Designing a nanobody against a DUF2147 domain-containing protein

The target is a DUF2147 domain-containing protein from Bacteroidota, or one domain of it: MKKLLLFLALMITGSSFLFSQADKILGFWLTENDSSQVEIYKAEDGKYYGRISWLEEPNEDGKPKMDTENPDESLKSRPIMGLKLLQGFEYNQKDQEWEDGTIYDPDNGKTYDCYMWFEDDSNVLKIKGFVLGMRFLGRSTTWKRENDRNL

The starting nanobody, numbered sequentially along its chain, is: AVQLQASGGGFVQPGGSLRLSCAASGFTSNGGRMGWFRQAPGKEREFVSYINSDDGSTYYADSVKGRFTISRDNSKNTVYLQMNSLRAEDTATYYCAKEVYDESSNPAGFELYWGQGTQVTVSS

Here is the predicted structure of the unmutated complex.
Amino acid sequence: MKKLLLFLALMITGSSFLFSQADKILGFWLTENDSSQVEIYKAEDGKYYGRISWLEEPNEDGKPKMDTENPDESLKSRPIMGLKLLQGFEYNQKDQEWEDGTIYDPDNGKTYDCYMWFEDDSNVLKIKGFVLGMRFLGRSTTWKRENDRNL
Amino acid sequence: AVQLQASGGGFVQPGGSLRLSCAASGFTSNGGRMGWFRQAPGKEREFVSYINSDDGSTYYADSVKGRFTISRDNSKNTVYLQMNSLRAEDTATYYCAKEVYDESSNPAGFELYWGQGTQVTVSS
């Protein structure tokens, strides 16, 4: 009885700690070139996603920017604003990173495997997209935490 | 048009040497990493070696360390792979690859361009 209760308490405490660390990625993030803001959120599936919440240049030729580089013809007419570019991330407590997700780049229409992490400052998000399942075959960038620019 | 021309493959006996060349043309950026992958029949393409064109740093797969040397001639946009102490398991099609970065995009703004393969066959 006492050993079981202690085990249960440790599991509950450990789970709360992991949940808190994993949620540090939530919020609004300015991309490195300052051209867009991404809202990272947790979906009902328990995974992390990101959608474009603000664009420096939301219009092209007087019309909203569309996802015209997408290889799927049926998706080319969707707007860039609100586009879900980060999908399906899971937090890995051992490595302290969000991984097993993808990032979509509307500038070239390509989707990359991706992982994200913090170093010394939880207001500065490191993001690396990669190809061929090889993390060294990739490019990293840095996003900065902000308040929602639509407010 | 962008091109990667790989050459220098051939037939060689075990213990022999070959030198592969990969000439890049038509690229608007000279930055990024450039290097070699290989693929044997029925196997997945595997990394061999990369060189960073900006600082000259090199990377090697464990299976080729100490036997292969990658180098570059920036004046010719050409990367070389000196392959020494060749073994039967080095038999493969060798592909040159070049990273291309899009300075204006997010972290996914990188592409990997592939050259035509050059065959290396190591057999007695």

All structures and binding outcomes here are computed predictions, not laboratory measurements.

What happens with tyrosine in place of Glu103 and leucine in place of Phe110, both in the nanobody's CDR3 loop? Computed binding goes down, and the starting design remains the baseline. Glu103 only grazes target Arg139, whereas Phe110 rests against target Tyr112, Val131, Leu137, Gly138 and Arg139. The variant has no reliably modelled pose, and neither substitution can be singled out.

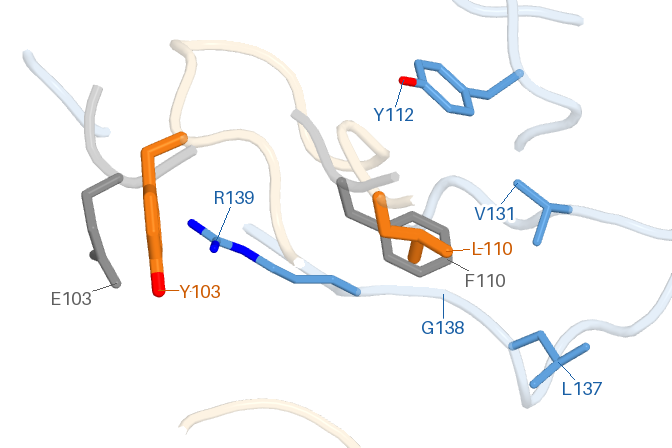
Leucine in place of Phe110 and tyrosine in place of Glu103, with old side chains gray, new ones orange, and target residues including Tyr112 and Arg139 blue. The close-ups each come from a single predicted structure, whose polar contacts are dashed; the description keeps to bonds found in a majority of the models.

How does CDR3 respond to histidine in place of Ser105 and glutamate in place of Pro107? The pair sends computed binding down. In the baseline, Ser105 makes a backbone hydrogen bond to target Arg139, and Pro107 lies against target Ile103, Ile127 and Thr141. A charge may suit that largely nonpolar patch poorly, but the new pose is too uncertain to tell.

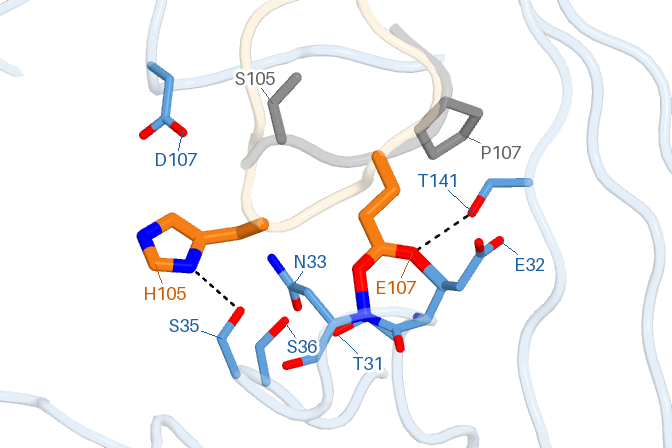
Glutamate in place of Pro107 and histidine in place of Ser105, with target Thr31, Asn33, Asp107 and Thr141.

What about leucine in place of Asn106 and arginine in place of Leu112, in the same loop? Down goes computed binding. Asn106 touches target Asp105 and makes a backbone hydrogen bond to target Arg139, while Leu112 brushes target Val131, Leu132 and Leu137. Arginine may be unwelcome beside these hydrophobic residues, though there is no dependable complex to check.

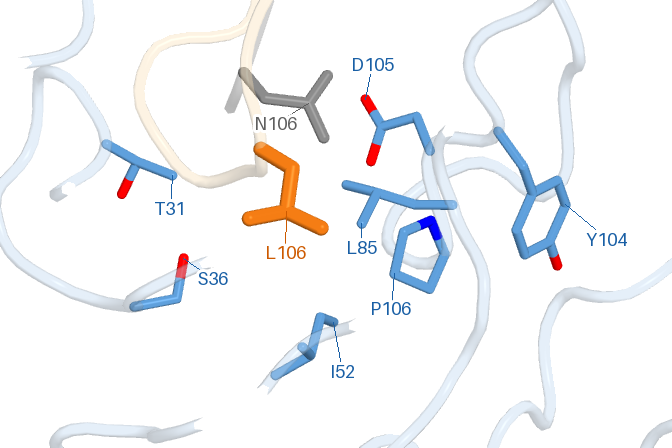
Leucine in place of Asn106, with target Ser36, Leu85 and Asp105.

What does arginine in place of Pro107 do alone? Computed binding goes down, and the nanobody cannot be placed with confidence. Proline's neighbors, target Ile103 and Ile127, probably offer little to compensate a charged group for shedding its water.

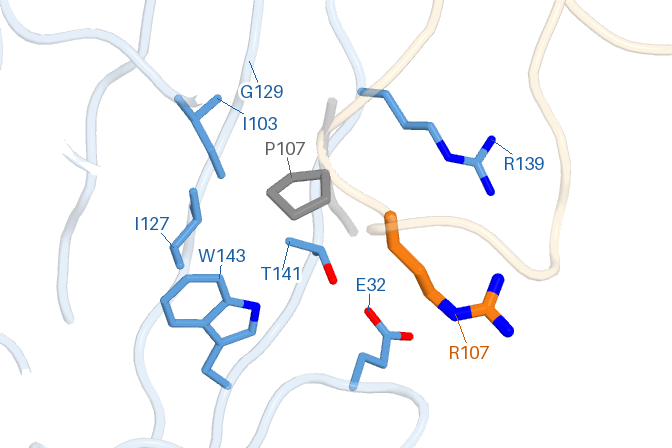
Arginine in place of Pro107, with target Ile103, Ile127 and Thr141.

Does aspartate in place of Glu111, further along CDR3, make a difference? Computed binding holds about steady, so the baseline stays. The shorter acid keeps the salt bridge to target Lys110 but no longer packs against it, and binder Asp102 loses its backbone hydrogen bond to target Arg139. Either length of acid seems tolerated.

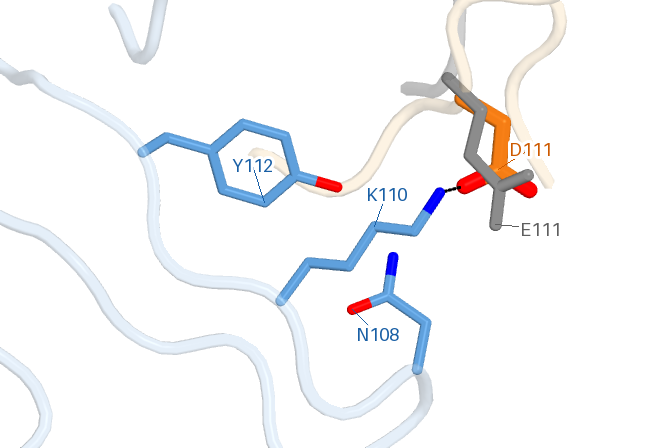
Aspartate in place of Glu111, with target Asn108, Lys110 and Tyr112.

And lysine in place of Ser105? This round takes computed binding down. Serine supplies a backbone hydrogen bond to target Arg139, and a long, positive side chain might sit badly near that arginine. Without a trustworthy pose, this remains a guess.

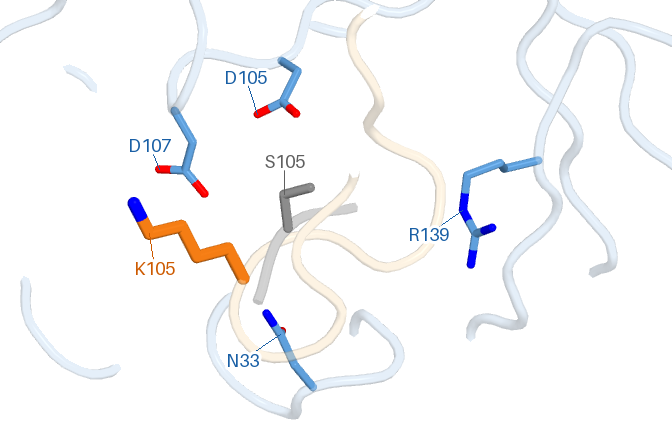
Lysine in place of Ser105, with target Asn33, Asp105, Asp107 and Arg139.

What follows from arginine in place of Tyr50 in CDR2 and glycine in place of Asp102 in CDR3? Computed binding moves down, with no clear docking arrangement. Tyr50 leans on target Leu137, and Asp102 makes a backbone hydrogen bond to target Arg139. Trading a ring for a charge could hurt, as could loosening the loop with glycine.

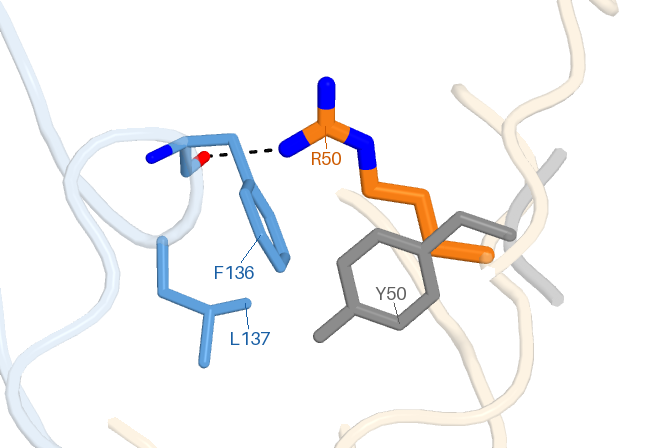
Arginine in place of Tyr50, with target Phe136 and Leu137.

How does the design fare with tyrosine in place of Pro107 and valine in place of Ala108? Computed binding goes up sharply, and this variant becomes the baseline. Tyr107 occupies a different site from proline, against target Thr31, Leu85, Asp105, Pro106 and Asp107, and hydrogen-bonds to target Ser36. Where alanine met target Asp105 and Tyr112, Val108 fits against target Ile103, Tyr112 and Gly129, with backbone hydrogen bonds to target Asp105 and Arg139. Binder Ser105 and Asn106 gain hydrogen bonds to target Asp105 and Ser35, respectively. The loop appears to reseat, with valine covering part of proline's former patch, but the credit belongs to the pair.

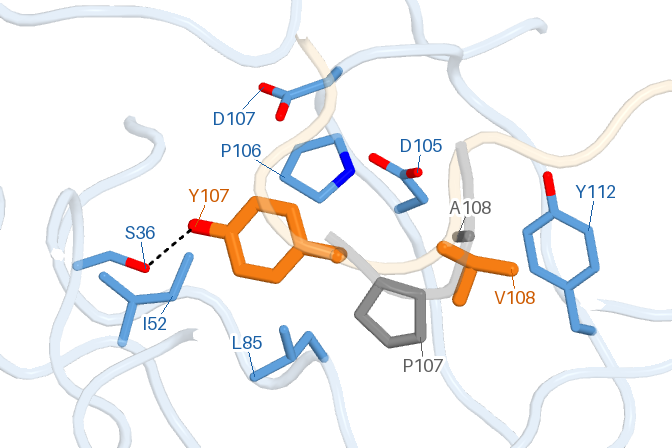
Tyrosine in place of Pro107 and valine in place of Ala108, the old binder overlaid on the new pose, with target Ser36, Leu85, Asp105 and Tyr112.

On this baseline, what comes of leucine in place of Asn106? Computed binding barely shifts, and asparagine stays. Leucine gives up the hydrogen bond to target Ser35 but nestles against it and target Asn33, keeping a backbone bond to target Asp107. Packing may offset the lost polar contact.

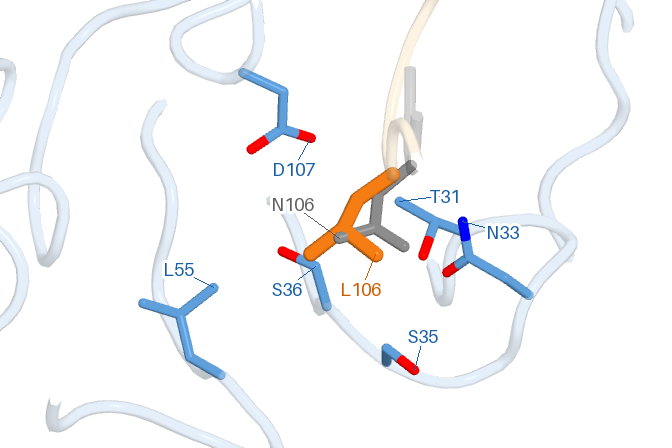
Leucine in place of Asn106, with target Asn33, Ser35 and Asp107.

What if CDR3 carries isoleucine in place of Ser104 and tryptophan in place of Tyr107? There is little change in computed binding, and neither is kept. Position 104 skims target Asp107 either way. Tryptophan reaches target Val38, Ile52 and Trp143 but lacks tyrosine's hydrogen bond to target Ser36, and binder Tyr50 leaves target Leu137. The gains and losses may cancel.

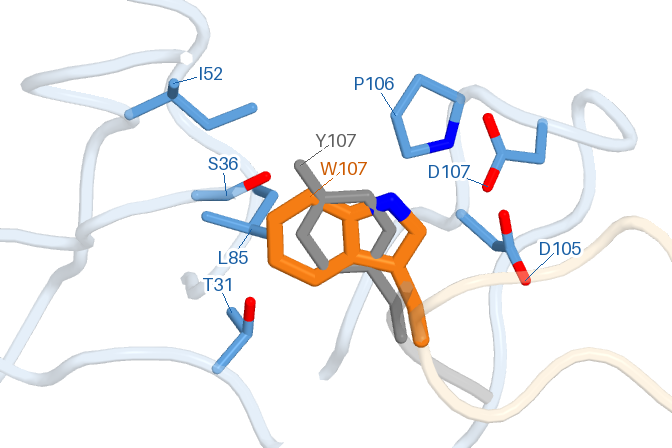
Tryptophan in place of Tyr107, with target Ser36, Ile52 and Leu85.

Where does threonine in place of Phe110 lead? Computed binding goes up, giving a new baseline. Threonine retains the backbone hydrogen bond and packing with target Tyr112 while giving up the ring's other contacts. Meanwhile, binder Glu99 settles against target Gly138, and binder Leu112 against target Leu132. The small polar side chain may let its neighbors approach more closely.

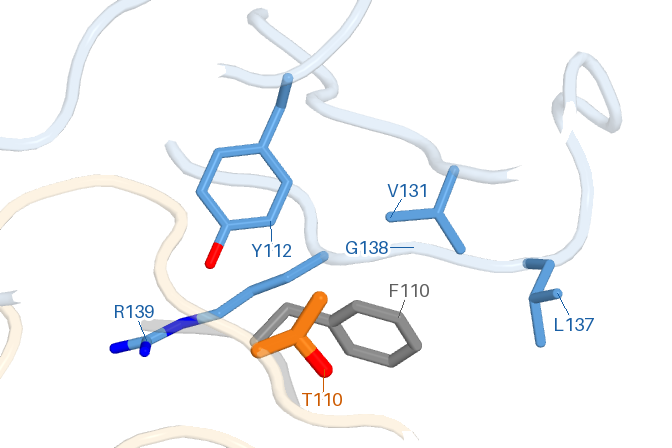
Threonine in place of Phe110, with target Tyr112, Val131, Leu137 and Arg139.

What is the effect of arginine in place of Tyr59, in CDR2? Computed binding goes down steeply. Both side chains touch target Phe136, but the aromatic ring is probably the better partner. Elsewhere, binder Arg33 comes near the like charge of target Lys128, and binder Asp102 loses a hydrogen bond to target Asn108, which may add to the cost.

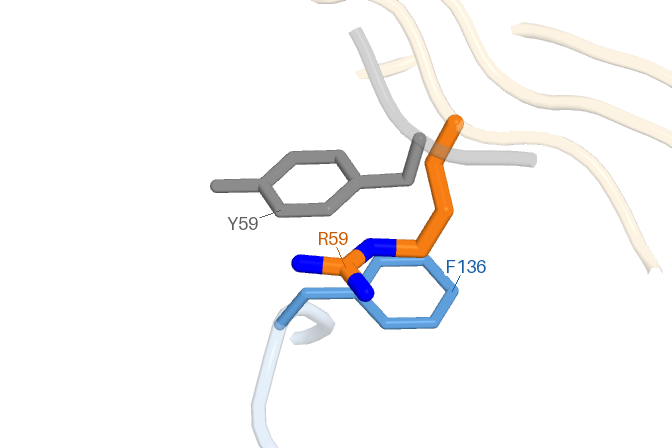
Arginine in place of Tyr59, with target Phe136.

How about leucine in place of Glu99, early in CDR3? Up goes computed binding, and the substitution joins the baseline. Both residues lie against target Leu137 and Gly138, although leucine forfeits glutamate's hydrogen bond to that glycine's backbone. Binder Thr110 shifts its packing from target Tyr112 to Arg139. Removing a charge from a hydrophobic surface plausibly outweighs the lost bond.

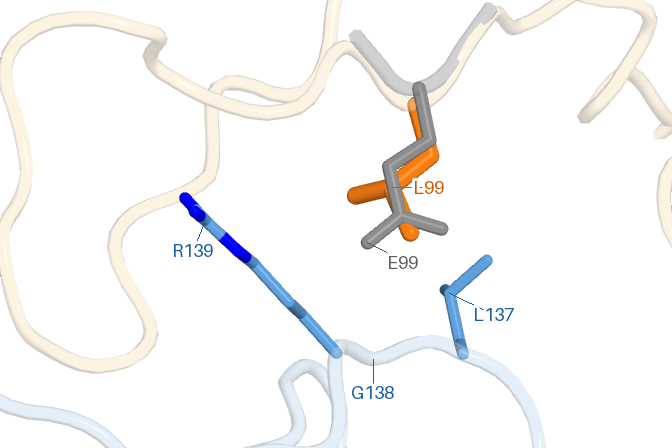
Leucine in place of Glu99, with target Leu137, Gly138 and Arg139.

What happens with tyrosine in place of both Asp102 and Asn106? These CDR3 substitutions drive computed binding far down. Tyr102 trades a hydrogen bond to target Asn108 for one to the backbone of target Asp107. Tyr106 abandons asparagine's bonds to target Asn33 and Asp107 and reaches target Ile52, Leu55 and Ile80. Binder Tyr107 loses its contact with target Thr31 and its bond to Ser36, suggesting that the added bulk displaces it.

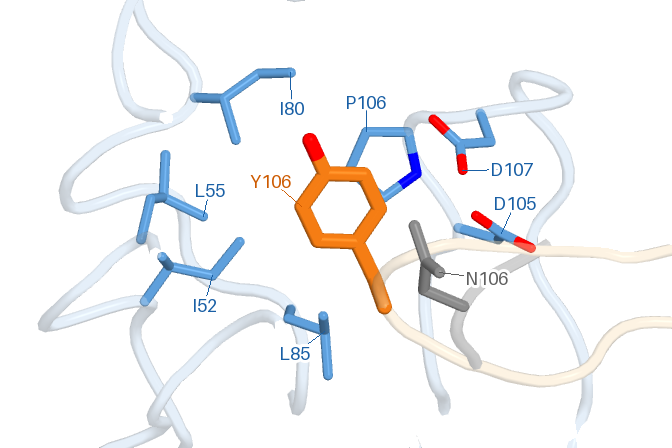
Tyrosine in place of Asn106, with target Ile52, Leu55 and Ile80.

Does tyrosine in place of Ser104 matter? Computed binding is essentially level, so serine remains. Either residue makes only glancing contact with target Asp107, which probably explains the tolerance.

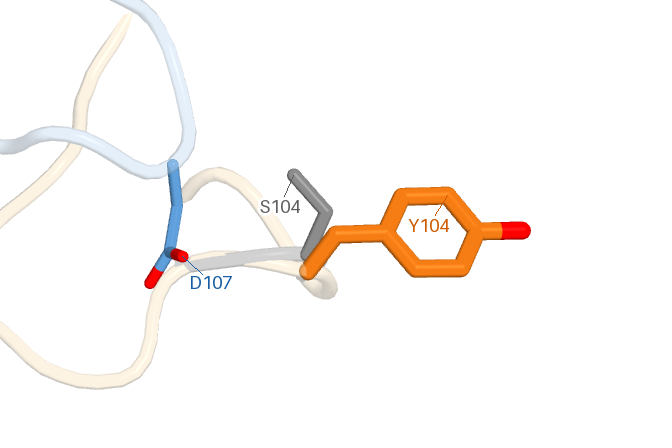
Tyrosine in place of Ser104, with target Asp107.

And arginine in place of Asp102 together with leucine in place of Asn106? Computed binding goes down. Arg102 keeps the backbone bond to target Arg139 but loses the hydrogen bond to target Asn108. Leu106 moves to target Leu85, Ile103 and Asp105, and binder Tyr107 again loses its bond to target Ser36. Leucine alone is neutral on an earlier baseline, so suspicion falls on arginine or the combination.

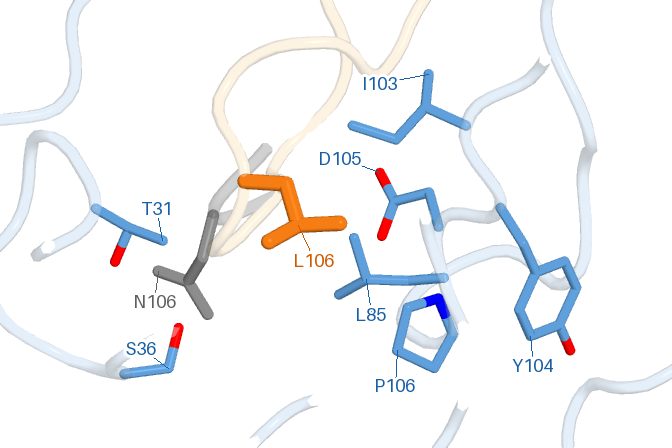
Leucine in place of Asn106, with target Leu85, Ile103 and Asp105.

The best design overall carries Leu99, Tyr107, Val108 and Thr110. Its interface is confidently modelled, and its computed binding is far above that of the start.

Its sequence is: AVQLQASGGGFVQPGGSLRLSCAASGFTSNGGRMGWFRQAPGKEREFVSYINSDDGSTYYADSVKGRFTISRDNSKNTVYLQMNSLRAEDTATYYCAKLVYDESSNYVGTELYWGQGTQVTVSS

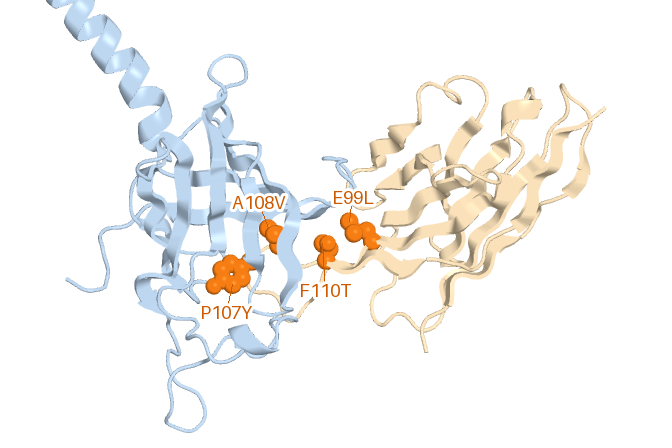
The whole final complex, with the target pale blue, the binder pale orange, and side chains that differ from the start as orange spheres.

The predictions favor an interface carried mainly by CDR3. It should offer an aromatic residue at 107 near target Ser36 and Leu85, paired with valine at 108 against target Ile103. Leucine is preferred to glutamate at 99, beside target Leu137, and threonine to phenylalanine at 110, beside target Tyr112. Either acid at 111 can pair with target Lys110, while Asp102, Ser105 and Asn106 of the binder supply hydrogen bonds. Outside CDR3, binder Phe37, Phe47, Tyr50, Tyr59 and Trp114 cover the target's hydrophobic Leu132, Met134, Phe136 and Leu137.

Binder position 104 appears permissive, and 106 tolerates leucine on its own. The predictions argue against arginine at 59 or 107, lysine at 105, and paired substitutions at 102 and 106 that pull Tyr107 from its contacts.